# Varying a minibinder against Leucobacter shikimate kinase

The target was shikimate kinase from Leucobacter.

Target sequence: MSGHRRVARDAGPPEHKPKPSPPTSPLQVIPTVAEEPLESPSKGAKAARSKRRRRRRRPGAQLPDRAIVFVGPMAAGKTSLGKRVARELGVPFVDTDAVIVRRHGPINDFFASQGEAEFRRVEAEVIAEELGAEGCRIVALGGGAVLTESTRALLARHPVVLLMTTQEAVLRTANLARRPLLRDDPQAWGRILQERRPLYEAVADVTYRTDRATQEQLVRRVAQWARNGGRHQRTARRGEKEQS

Starting minibinder: MKISAAALRRRILRQKRALIAEGFTEQAEATARYMLAKLDSGKYSAKRLESVFFEQVFYFYDENQ

The two are predicted to dock like this:
């Protein structure tokens, strides 16, 4: 009888289900190729995006010539926000979990048949490929990607955005009927975050809370940061600019 | 704050029953078999396996929405 879930679903209108997107739906049926190309048939959208990208970059715009990487815990909204930021900047978006699924099938099945260690090896391989490509793009990583040392080493050479949320926000927006683990142990997400938080913070150049702002506000803030070259980046990036 | 091996086992089995009740018997059995084998091996702490279990279940529900 409680049809009013609105409050807890502000960030999660039904379509918010993508919040676990990062590791999600790999085949992301949605990604259907859509790697956005299908979205392009929405002609106005495509044309507008191109023009906006050009116009919006005028003042102070200096996008990095490499991937901008989104990291953070499961359910922090990496894929959802990453897609919108990529659209705002006029650059491609990649979800590395979706790439893994396209190559190897559903990640859940992969864990069961090949084990976590093999998954991490494949995950690191996909990430290295995606981060090695030239050109600005938004790349979202799975929540456990930072567990791999070689991945953390690669991230030192990229602008990195940490998306963070709280256990309370996750529980408020979760569909507990479909997530018995969270229902039976509401603190599991927080324990796993606590374990991984030092790794997230060590790689991040900037952090945004997805539970304290609207998607629209976050898109603007991240896009602004990216257009300023991700200027909180480490000195190593300065050295590259000096090279000649 | 640490999860015990016994508590993790109970959660794995409860998750298995929930998935079976939802019609995902094959996936439920495969997931439970994998996790219980790791837990029973004694080679992994319950804390370590909790992370793997949570992540695997998280992927399952996202992949079957």

Every structure described here, and every gain, loss or lack of change in binding, was computed rather than measured.

## Trial 1: V52R

Under V52R, the binder's predicted affinity moved sharply downward. Val52, on the binder's third helix, had packed against target Phe111 and Glu116, but with arginine no reliable pose emerged. Although arginine can pair with glutamate, its long, charged side chain probably fitted poorly where a small hydrophobic one had sat. The starting design remained the running best.

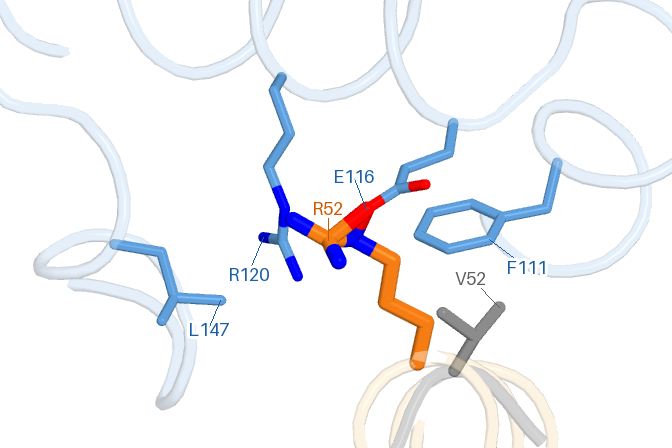
V52R, with the old side chain in gray, the new one in orange, and target Phe111, Glu116, Arg120 and Leu147 in blue. Dashes in these pictures mark polar contacts in a single prediction; a bond that most other predictions lack is treated as absent in the text.

## Trial 2: E55F

E55F, within the binder's third helix, was predicted to disfavor binding. Glu55 had touched target Met74 and formed salt bridges with target Arg120 and Arg196. The variant could not be placed with confidence, plausibly because phenylalanine offered those arginines no opposite charge. The mutation was dropped.

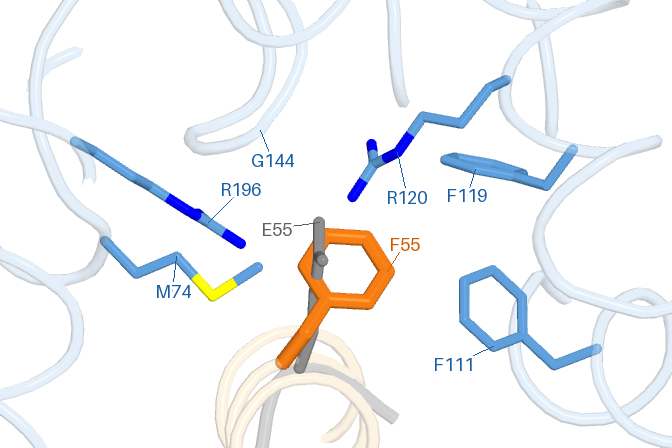
E55F among target Met74, Phe111, Arg120 and Arg196.

## Trial 3: F60Y

The computed outcome of F60Y was a loss of binding. Phe60, on the third helix, had rested against target Asn108. Tyrosine added only a hydroxyl group, yet no dependable pose resulted. The extra length or polarity may have been unwelcome, and the running best stood.

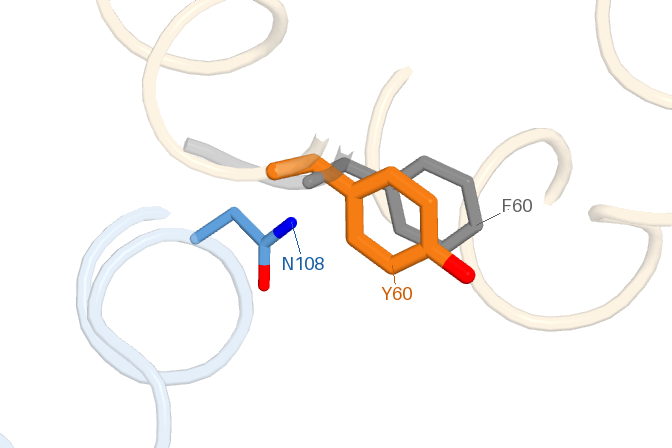
F60Y beside target Asn108.

## Trial 4: M35F/Q56Y/F60L

With M35F/Q56Y/F60L, the binder was expected to bind much as before. Position 35, on the second helix, made no consistent target contact with either side chain. Binder Tyr56 touched target Asn108 and Phe111 as glutamine had, and binder Leu60 kept the contact with Asn108. The pose shifted, bringing binder Lys47 against target Glu195 while binder Tyr61 and Glu63 lost some contacts. The result could have concealed opposing effects, and the combination was not kept.

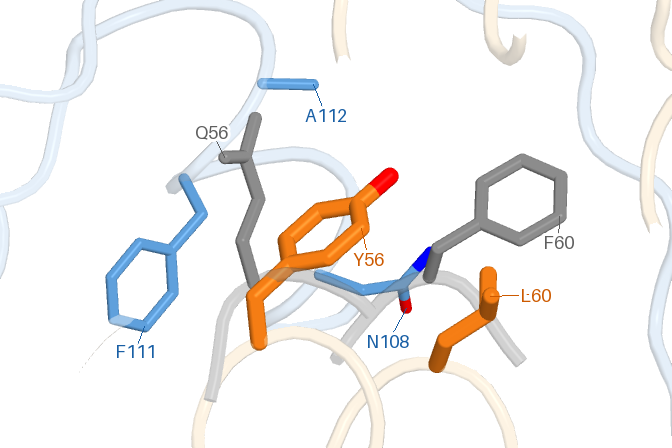
Q56Y/F60L with target Asn108, Phe111 and Ala112.

## Trial 5: S51F

Carrying S51F, the design was predicted to be a weaker binder than the running best. Ser51, on the third helix, had hydrogen-bonded to target Arg196. Phenylalanine could not make that bond and may have crowded the site, though there was no trustworthy pose to inspect. Serine stayed.

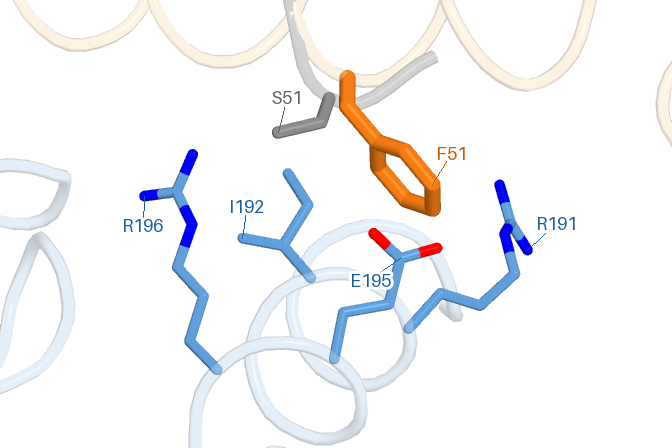
S51F near target Arg191, Ile192, Glu195 and Arg196.

## Trial 6: R11L

Once R11L was introduced, modelled binding became neither tighter nor weaker. Arg11, on the first helix, had formed a salt bridge with target Asp185, whereas leucine leaned on target Leu181 in a shifted pose. The hydrophobic contact may have offset the lost charge pair. The starting design was retained.

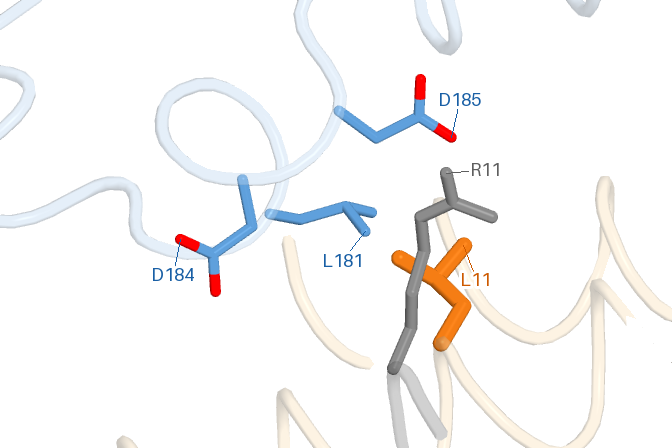
R11L with target Leu181, Asp184 and Asp185.

## Trial 7: F60L

Under F60L alone, predicted affinity moved sharply upward, and this variant became the running best. Leucine touched target Asn108 as phenylalanine had, but the pose shifted and binder Thr31 gained a hydrogen bond to that asparagine. The smaller side chain plausibly let the binder settle better around it. In hindsight, M35F, Q56Y or both had apparently cancelled this benefit in trial 4.

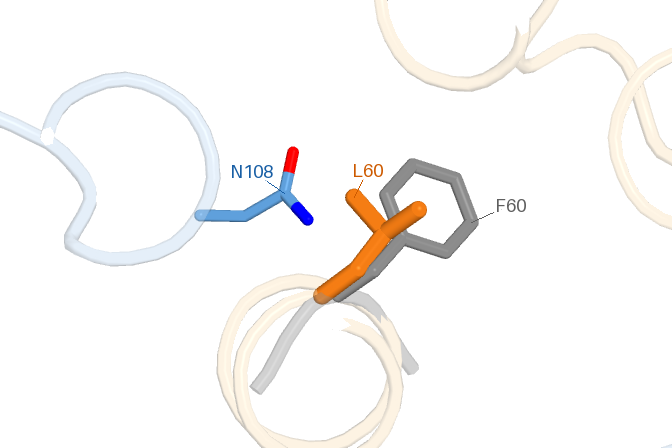
F60L beside target Asn108.

## Trial 8: E55W

E55W, within the binding region, was predicted to disfavor binding strongly. Binder Glu55 had lain against target Met74 and Phe111 while pairing with target Arg120 and Arg196. Tryptophan, like phenylalanine earlier, gave no reliable pose, again suggesting that a bulky neutral ring was a poor substitute for the carboxylate. It was discarded.

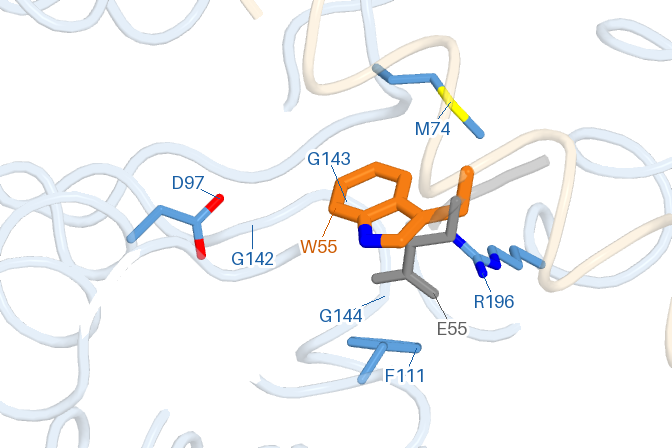
E55W among target Met74, Asp97, Phe111 and Arg196.

## Trial 9: K38E

The outcome of K38E was a predicted gain in binding, and it was carried forward with F60L. Neither side chain at this second-helix position touched the target consistently. Elsewhere, binder Tyr34 reached target Phe111, binder Glu55 no longer sat near the like charge of target Glu116, and binder Ser51 lost its bond to target Arg196. The contacts offered no direct explanation, so the effect may have been indirect.

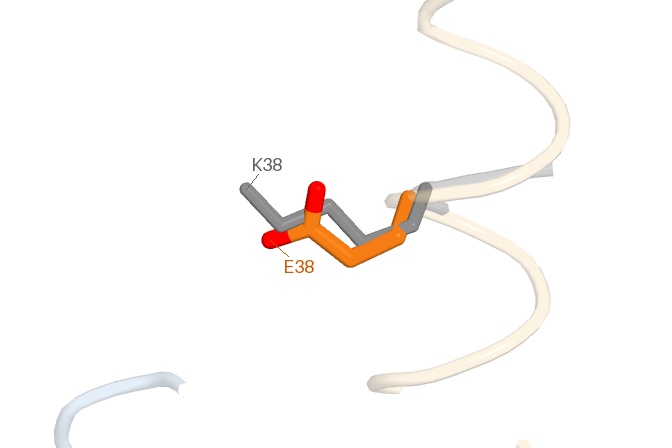
K38E, with no target residue near enough to be drawn.

## Trial 10: K47D

Bearing K47D, the binder was computed to bind about as before. Lys47, on the third helix, had packed against target Glu195, which the shorter aspartate only grazed. That contact seemed to contribute little, since even reversing the charge was tolerated. Lysine was retained.

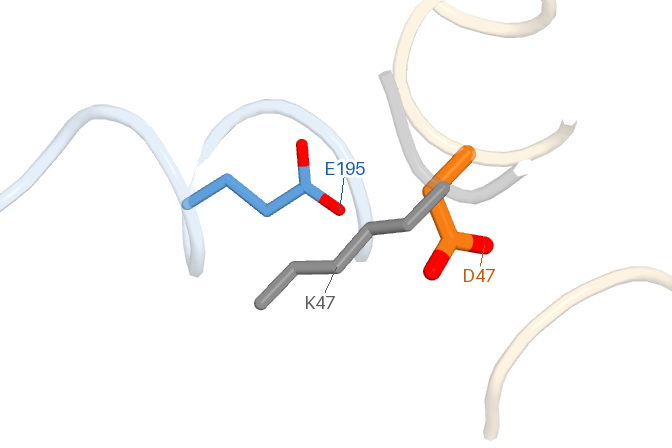
K47D near target Glu195.

## Trial 11: R11N/R48Y/S51G

Carrying R11N/R48Y/S51G, the design was predicted to be a stronger binder than the running best, and replaced it. Binder Asn11 made a hydrogen bond to target Asp185 in place of a salt bridge. On the third helix, Tyr48 likewise traded a salt bridge with target Glu116 for a hydrogen bond, and also packed against that residue and target Leu147. Binder Gly51, like the serine it replaced, hardly met the target.

Nearby, binder Tyr44, Lys47 and Glu50 gained interactions with target Glu116, Glu195 and Ile192, respectively, while binder Glu55 and Gln56 lost some. Tyrosine's ring and hydroxyl may have suited a patch of mixed character, but no single mutation could be credited.

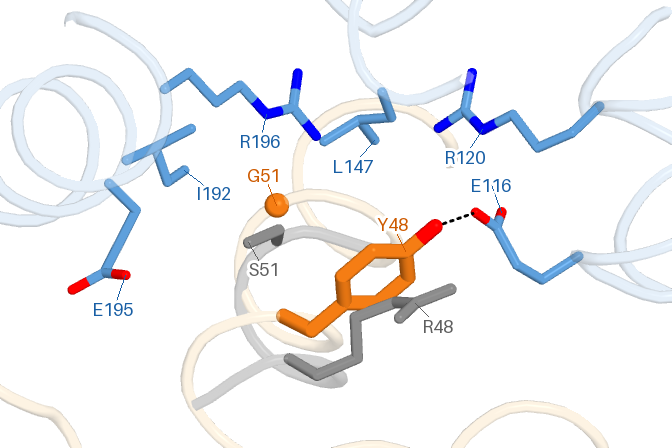
R48Y/S51G with target Glu116, Leu147, Ile192 and Arg196.

## Trial 12: Y59D

Once Y59D was introduced, predicted binding became weaker. Tyr59, on the third helix, had hydrogen-bonded to target Asp97 and packed against it, Ile107 and Phe111. Aspartate instead formed a salt bridge with target Arg179, which apparently could not make up for the lost ring and hydroxyl. Tyrosine stayed.

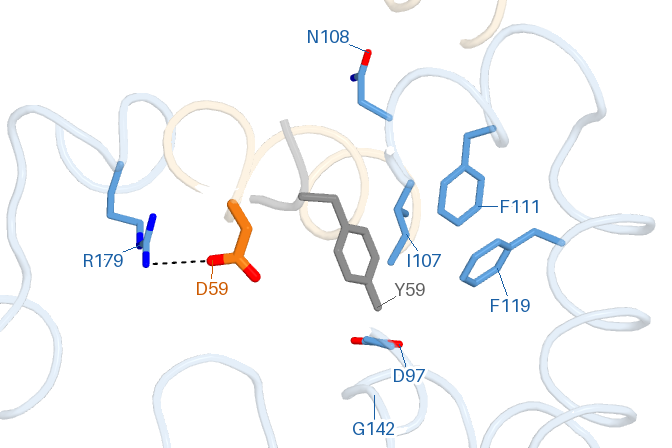
Y59D among target Asp97, Ile107, Phe111 and Arg179.

## Trial 13: D62M

Under D62M, computed affinity did not move appreciably. Asp62, late in the third helix, had paired with target Arg179, while methionine found no steady partner. Binder Glu22 formed a salt bridge with that arginine instead, perhaps compensating, and contacts around target Pro180 rearranged. The mutation was not kept.

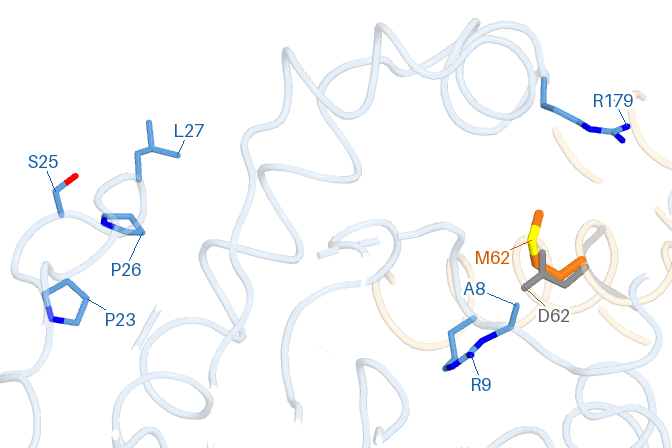
D62M with target Arg179 and residues near the target's amino terminus, including Arg9 and Pro26.

## Trial 14: K47T/E55Q/E63R

K47T/E55Q/E63R, all within the third helix, disfavored binding in the prediction. Thr47 still touched target Glu195 but lost the salt bridge. Binder Gln55 hydrogen-bonded to target Arg120, where glutamate had paired with both Arg120 and Arg196. Binder Arg63 lost glutamate's packing and its hydrogen bonds to the backbone of target Ile107 and Asn108. Since position 47 had tolerated aspartate, the two lost glutamates were the likelier causes, though neither was isolated. The running best was unchanged.

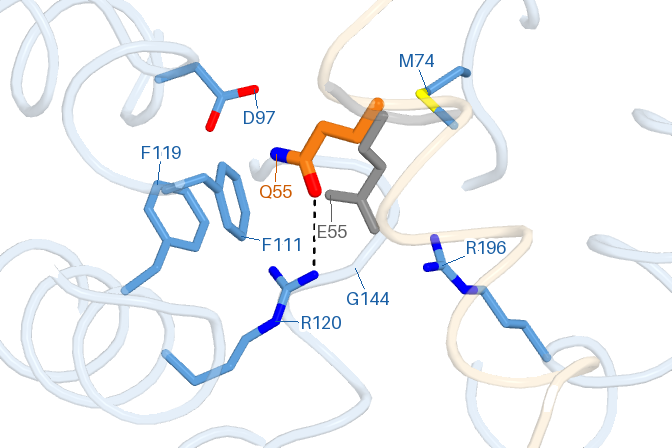
E55Q among target Met74, Phe111, Arg120 and Arg196.

## Trial 15: L60F

The modelled outcome of L60F was a loss of binding, so leucine was kept. The restored phenylalanine still touched target Asn108, while binder Gln15 lost contact with target Pro180. The local contacts explained little, but the result agreed with trials 3 and 7 in ranking aromatic rings below leucine here.

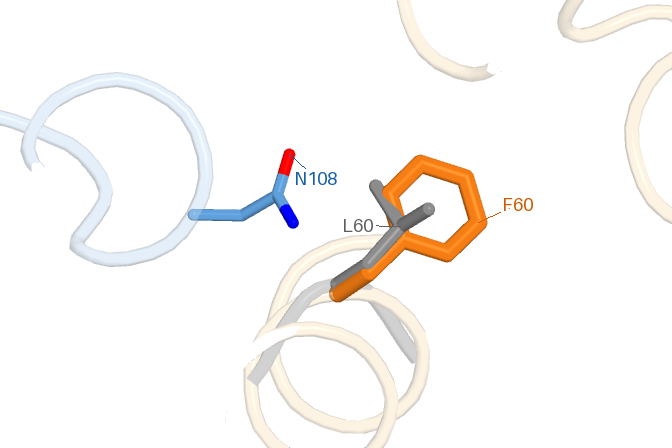
L60F beside target Asn108.

## The resulting design and the target's preferences

The best design overall carried R11N/K38E/R48Y/S51G/F60L. It had a confidently modelled interface and was predicted to bind far better than the start.

Final sequence: MKISAAALRRNILRQKRALIAEGFTEQAEATARYMLAELDSGKYSAKYLEGVFFEQVFYLYDENQ

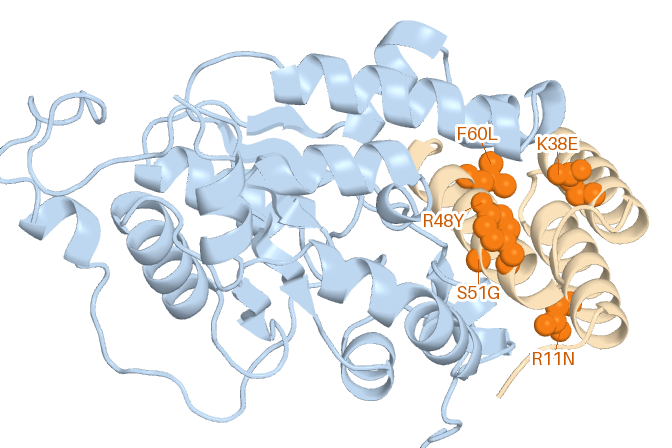
The whole final complex, with the target in pale blue, the binder in pale orange and side chains that differ from the start as orange spheres.

The predictions favored an interface carried by the binder's third helix. They preferred glutamate at position 55, facing target Arg120 and Arg196, and tyrosine at 59, bonding to target Asp97 and covering its hydrophobic neighbors. Compact hydrophobic side chains did best at 52 and 60, with valine against target Phe111 and leucine against target Asn108. Binder Phe54 occupied a hydrophobic patch including target Met74, Leu181 and Trp189, but was never varied. Glutamate was favored at binder position 38, while support for Asn11, Tyr48, Gly51 and Glu63 came only from combined mutations.

Binder positions 11, 47 and 62 tolerated the single replacements tried. The predictions argued against arginine at 52, aspartate at 59, and aromatic rings at 51, 55 and 60.